# Shaping a minibinder's interface with gp17

The starting design was a 66-residue, three-helix minibinder set against the tail completion protein gp17 from Pseudomonadota. All structures and binding outcomes described here were computed, and none was measured experimentally.

Target sequence: MEEDLRALLIADAGVAAAVAARVSWGGRPQGSDLPAILLHLVARPGAHLLDGPSGLVESRVQVDCWGRTYAGAKLAARAAERALDGFGRVGSGVIGGTRFQGIFRIVSRDMSEARIVDGGDVVEQLFATSMDFSIRHQEEP

Starting binder sequence: MKNYSEEQLEFLDKLYRLYYVAKYGTLEELKALFEELGFDPDEAEKLAKDFKDNYEQIKEEIEANQ

Predicted structure:
């Protein structure tokens, strides 16, 4: 699922315009690599939601859209939201070895991180919009 | 060379309009465009100010993504 979720985002025109291919699992934002999207698997409780051999899983993924500007982070987040929200409800929902049955945004929140450079002054502030998504998926046969 | 959906192209068109309006338009026009993108009025105002204040950096970053 993880590789195919990243591929979904990288394939989206709006995401590519906002962050190019700077979509990765884990890590921390670095100023030279912004704007960027960082993905974190928060939970995978889905197996207990399924009876029998269906293989349907529900995962929780945190999507952190970082930028050097407030607007840059927000536009990256909007692009990611448009690429993800509702995906798999119409069409096959298949990307690589994953069949996405539905992706839905749970929550969105703003964050920031200040950086101090030579002289002790705050010269760079990083911005993020963080979103949690519920992802229903199964392995493609 | 990917084939983009109509929705993807629509988003790109709105992104291009943001740059045009940020350069040639008023702050109020830019705010209205962010509202069209789905941001509430207070958020759209903050975004419009930030976009206009950082226009050259934002434009360069997006163009570098090409």
């Amino acid at each position: 699922m993880e590789e195919d979720l990243r591929a979904l985002l990288i394939a989206d025109a709006g995401v590519a315009a906002a962050v190019a291919a700077r979509v990765s699992w884990g890590g921390r934002p670095q100023g030279s690599d912004l704007p960027a999207i960082l993905l974190h698997l928060v939970a995978r409780p889905g197996a207990h939601l399924l009876d029998g051999p269906s293989g349907l899983v529900e995962s929780r993924v945190q999507v952190d859209c970082w930028g050097r500007t407030y607007a840059g982070a927000k536009l990256a987040a909007r692009a990611a939201e448009r690429a993800l929200d509702g995906f798999g409800r119409v069409g096959s929902g298949v990307i690589g070895g994953t069949r996405f049955q539905g992706i839905f945004r749970i929550v969105s929140r703003d964050m920031s991180e200040a950086r101090i450079v030579d002289g002790g002054d705050v010269v760079e502030q990083l911005f993020a919009t963080s979103m949690d998504f519920s992802i229903r998926h199964q392995e493609e046969p | 060379m990917k084939n983009y959906s109509e929705e993807q192209l629509e988003f790109l068109d709105k992104l291009y309009r943001l740059y045009y309006v940020a350069k040639y338009g008023t702050l109020e026009e830019l705010k209205a465009l962010f509202e069209e993108l789905g941001f509430d009025p207070d958020e759209a105002e903050k975004l419009a100010k930030d976009f206009k204040d950082n226009y050259e950096q934002i434009k360069e970053e997006i163009e570098a993504n090409q």

From the binder's first helix, F11 lay against target G14, R78, A79 and R82, while L18 met target L75. From the third helix, L47, D50 and F51 gathered around target A71, and N65 hydrogen-bonded to target R22 and the backbone of target A17 and A18. Each mutant was made from the working design, meaning the best sequence up to that point, and was compared with it.

## The target helices around A17 and A71

The first mutant combined L15Q in helix 1 with I62F in helix 3. Both original residues grazed target A17, and L15 also brushed target L75. The pair was predicted to boost binding and entered the working design. Q15 lay against target G14 and hydrogen-bonded to its backbone, while F62 rested on target A17. Either closer contact could explain the gain.

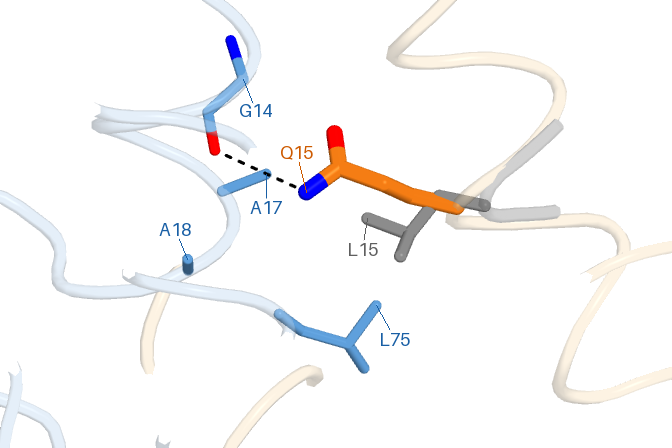
L15Q is shown near target G14, A17, A18 and L75, with the old side chain gray, the new one orange and target residues blue. Here and below, any dashes link polar atoms that lie close in one sampled model; the text follows the consensus of the predictions, so the two can differ.

Next came E7L, L37K and L47F. Binder E7 had skimmed target R82, L37 had hydrogen-bonded through its backbone to target R78, and L47 had nestled among target Y70, A71 and K74. Predicted binding was greatly reduced, and the binder could not be placed reliably. Phenylalanine may have crowded its site, or lysine may have repelled target R78.

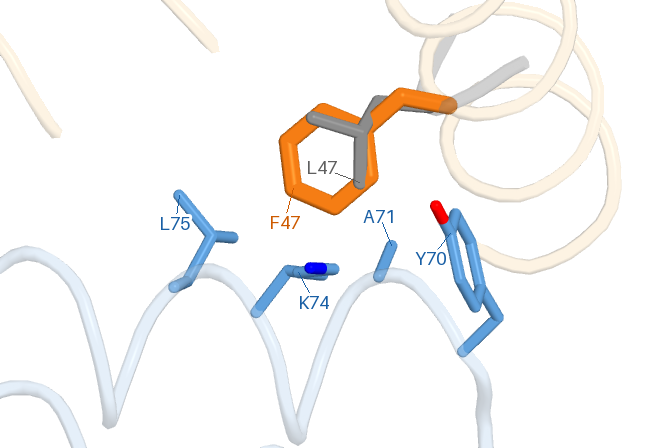
L47F is overlaid on the earlier pose, beside target Y70, A71, K74 and L75.

L47Q changed the same leucine, this time alongside E61Y, which replaced a glutamate touching target P35 and salt-bridged to target R68. This mutant was predicted to diminish binding sharply. No dependable arrangement emerged, but burying a polar amide and giving up a charge pair were both plausible costs.

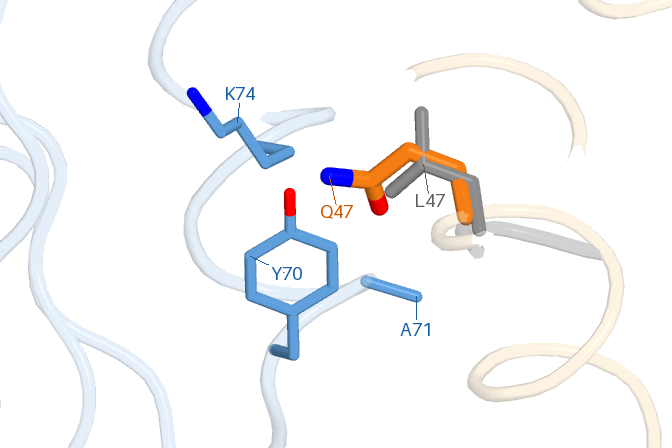
L47Q is overlaid on the earlier pose, beside target Y70, A71 and K74.

F11Y, L18E and F62Q altered the ring lying between target G14 and A79, the leucine on target L75 and the ring on target A17. Together they reduced predicted binding severely, leaving the binder's position uncertain. All three added polarity at largely nonpolar contacts, which probably raised the cost of shedding water.

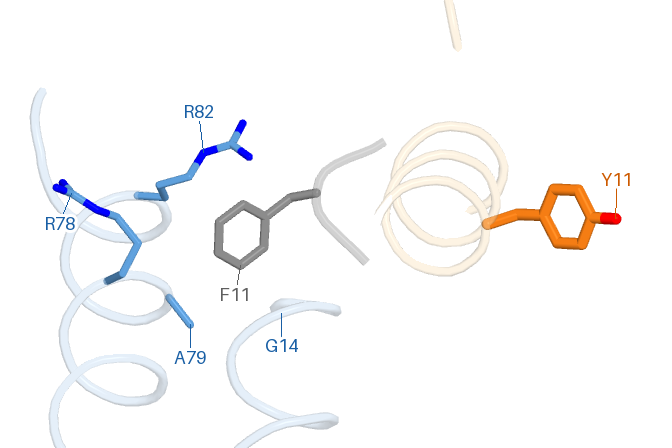
F11Y is superimposed on the earlier pose, among target G14, R78, A79 and R82.

## Helix 3 and the neighboring target loops

Another mutant carried E7P, I58V and N65D. E7 had lightly touched target R82, I58 had leaned on target T69, and N65 had hydrogen-bonded to target A17, A18 and R22. Predicted binding was much reduced, with no trustworthy complex to inspect. Proline may have disturbed helix 1, and aspartate lacks the amide with which asparagine donates hydrogen bonds.

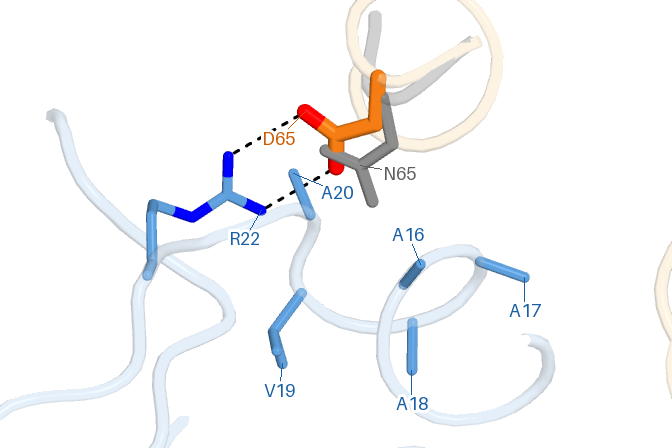
N65D is shown with target A16, A17, A18, V19, A20 and R22.

I58L, made alone, reshaped the side chain next to target T69. It improved predicted binding and was carried forward. L58 touched the same threonine, so the contacts did not explain the gain. Leucine generally suits helices better than the beta-branched isoleucine or valine, and it may have steadied helix 3.

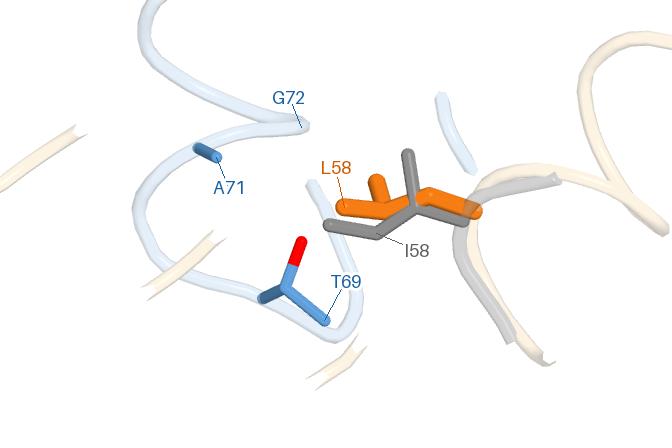
I58L is shown beside target T69, A71 and G72.

D50E, F51I and F62L all fell in helix 3. D50 had hydrogen-bonded to the backbone of target Y70 and A71, F51 had covered target A71 and L75, and F62 had met target A17. The combination was predicted to diminish binding heavily, and its placement was unresolved. Even conservative mutations change shape: glutamate may have overreached the backbone, while the smaller hydrophobic residues may have left gaps.

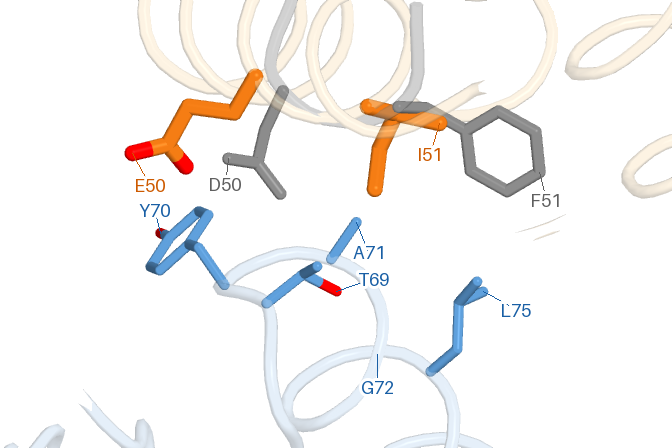
D50E and F51I are overlaid on the earlier pose, with target T69, Y70, A71, G72 and L75.

L12A, F34L and E61P changed one residue per helix. L12 had brushed target A13 and A17, F34 had contacted target L75, and E61 had rested on target P35. Predicted binding was reduced by a wide margin, without a reliable docked structure. Proline could have distorted helix 3, though the trimmed side chains might also have contributed.

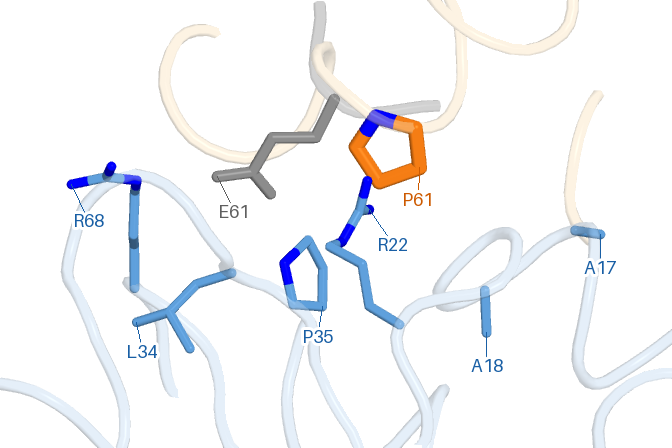
E61P is shown with target A17, A18, R22, L34, P35 and R68.

## The interface rim, from target A13 to Y70

L12M revisited the light contact with target A13 and A17, accompanied by Y19L and L33A at positions with no consistent target partner. This set was predicted to boost binding, and all three mutations joined the working design. M12 settled against target A13, while L19 and A33 still made no lasting contact. Elsewhere, binder F62 reached target L75, and binder E43 gained packing against target Y70 but lost its salt bridge to target K74. Methionine's reach or a subtle repacking of the binder might have been responsible.

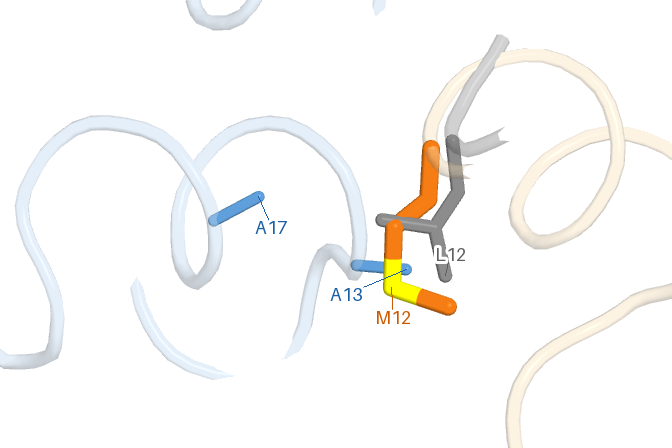
L12M is shown next to target A13 and A17.

E60A removed a helix 3 glutamate that had no regular contact with the target. Predicted binding was essentially unchanged, so the working design kept E60. The alanine also found no partner. Binder E43 shifted its packing from target Y70 to target K74 and regained the salt bridge, suggesting that this exchange mattered little.

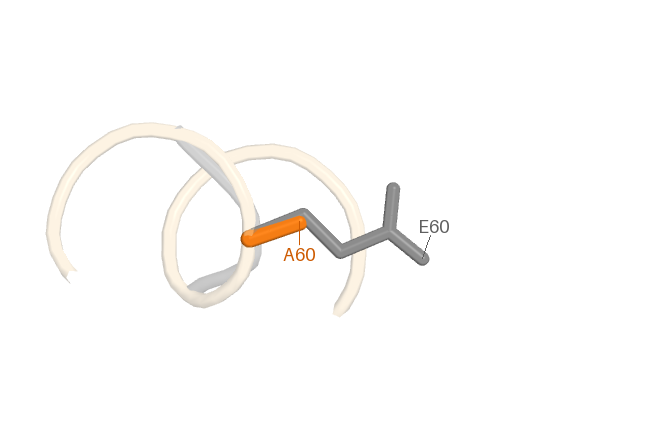
E60A is shown with no target residue near enough to draw.

Y16V and E43R replaced a helix 1 tyrosine lying on target A17 and the helix 3 glutamate hydrogen-bonded to target Y70. They were predicted to diminish binding greatly, and the new contacts could not be established. Valine may have been too short to cover the alanine, and arginine may have been repelled by target K74.

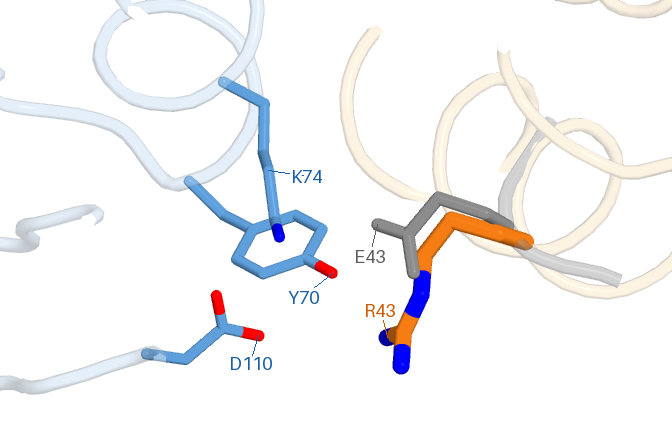
E43R is superimposed on the earlier pose, near target Y70, K74 and D110.

Y16R and E43I changed those same residues, joined by E61R at the contact with target P35 and R68. Predicted binding was again far reduced, with no convincing placement. Turning the partner of target R68 positive probably replaced attraction with repulsion, although its share of the loss could not be separated out.

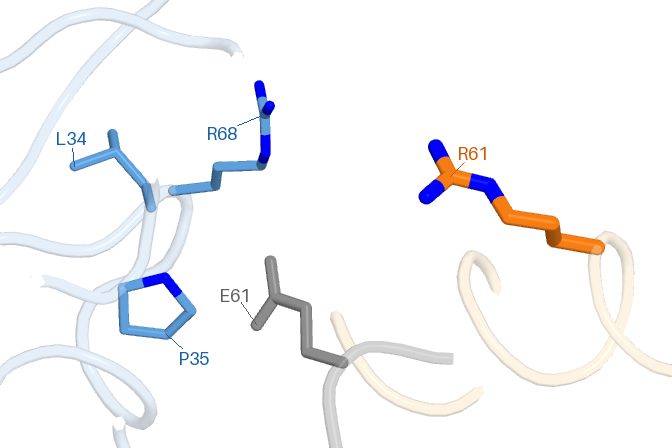
E61R is overlaid on the earlier pose, near target L34, P35 and R68.

## Target L75, G14 and their surroundings

The single mutation L18M exchanged the helix 1 leucine resting on target L75. Predicted binding was reduced, and L18 stayed. Methionine held no steady contact with the target, and binder E43 again traded packing on target Y70 for the salt bridge to target K74. Leucine's compact, branched shape seemingly fitted here better than a flexible chain.

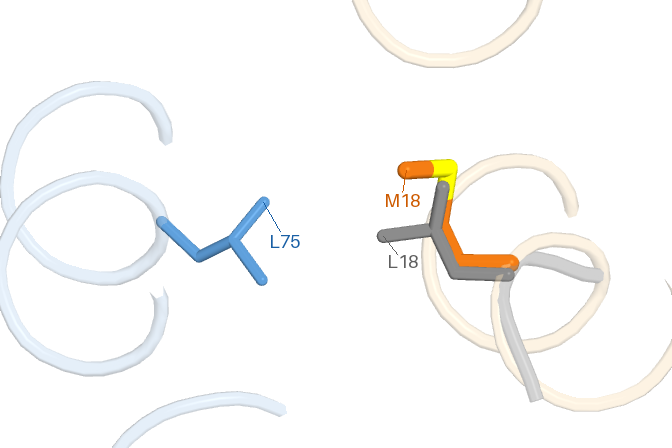
L18M is shown beside target L75.

F11R, Y16H and E43A replaced the ring spanning target G14, R78, A79 and R82, along with the residues on target A17 and Y70. The mutant was predicted to diminish binding steeply. R11 formed a salt bridge with target D12, lay against target R82 and hydrogen-bonded to that arginine's backbone, but H16 and A43 lost touch with the target. Binder Q8 and Q15 also lost their hydrogen bonds to target D12 and G14. The new charge pair apparently could not offset the wider disruption.

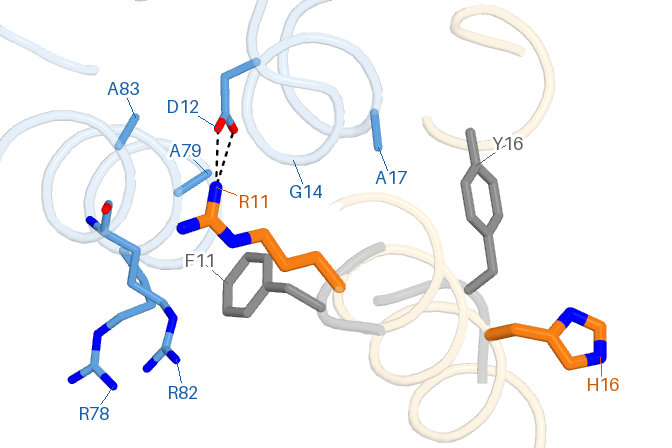
F11R and Y16H are shown with target D12, G14, A17, R78, A79, R82 and A83.

L37E, E43W and L58Q followed. L37 had grazed target L75 and R78, E43 had engaged target Y70, and L58 now only skimmed target T69, A71 and G72. Predicted binding was strongly reduced, and the complex was too uncertain to interpret. The leucines may have supported the binder's own core, or tryptophan may have been too bulky.

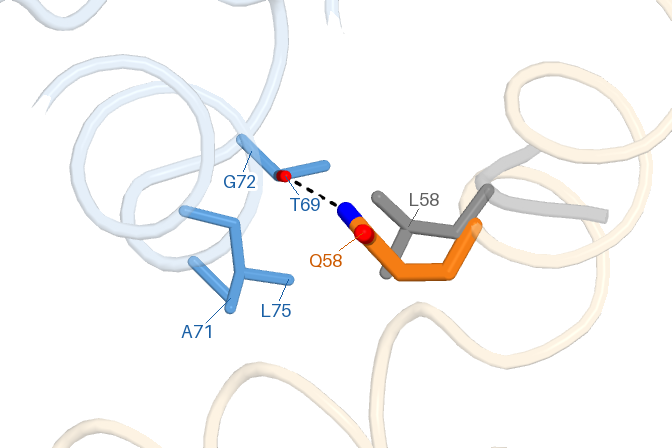
L58Q is shown near target T69, A71, G72 and L75.

Y4I altered a loop residue lying on target D12 and A13, while F34Y added a hydroxyl to the helix 2 ring against target L75. The pair was predicted to diminish binding drastically and gave no reliable structure of the complex. A buried hydroxyl and lost aromatic coverage were both possible causes.

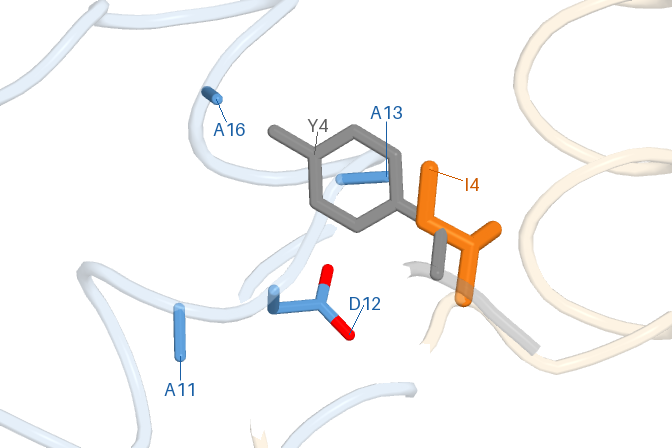
Y4I is shown with target A11, D12, A13 and A16.

Q15A, Y16R and E43M changed the residues that met the backbone of target G14, target A17 and target Y70, respectively. Predicted binding was greatly reduced. Neither A15 nor R16 kept a lasting contact, and M43 leaned on target K74 instead. The loss of hydrogen bonds and aromatic packing probably outweighed that new contact.

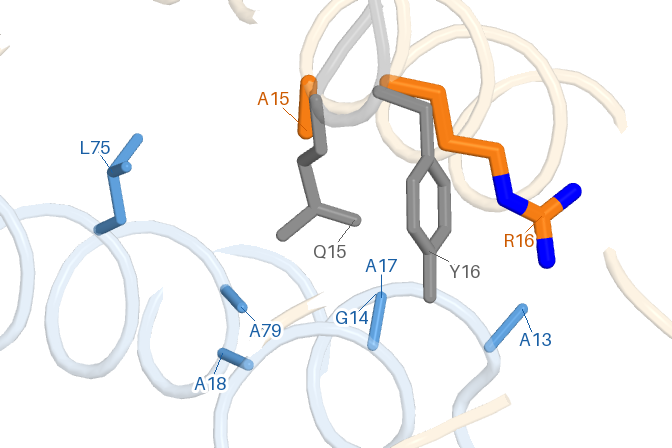
Q15A and Y16R are shown with target A13, G14, A17, A18, L75 and A79.

## The whole interface

The best design overall carried L12M, L15Q, Y19L, L33A, I58L and I62F. Its predicted binding was greatly improved over the start, and its interface was modelled with confidence.

Final binder sequence: MKNYSEEQLEFMDKQYRLLYVAKYGTLEELKAAFEELGFDPDEAEKLAKDFKDNYEQLKEEFEANQ

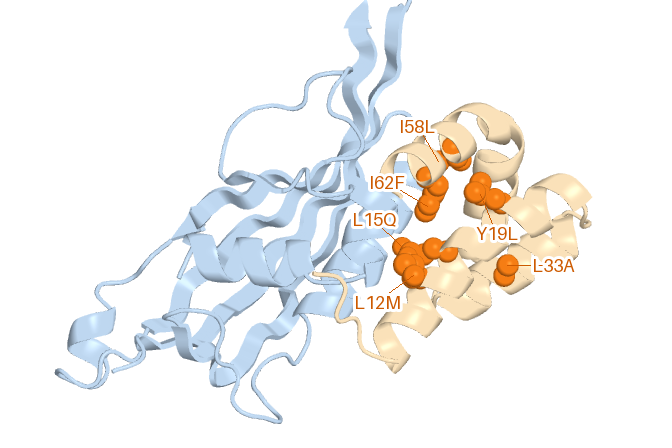
The final complex is shown with the target pale blue, the binder pale orange and side chains that differ from the start as orange spheres.

The predictions favored a closely fitted hydrophobic center: binder L18, F34, F51 and F62 around target L75, L47 against target Y70 and A71, and F11 between target G14 and A79. Binder Y4, M12 and Y16 covered the small target residues A13 and A17, and leucine was preferred to isoleucine at binder position 58.

Around that center, they favored polar side chains able to reach the target's backbone, as binder Q15, D50 and N65 did, with glutamates at binder positions 43 and 61 facing target Y70 and R68.

The predictions argued against methionine at binder position 18, and against combinations that made hydrophobic contacts polar, removed aromatic rings, reversed those acidic charges or put proline into helices. Among these preferences, only those at positions 18 and 58 rested on single mutations; the others were inferred from contacts and from mutations made together.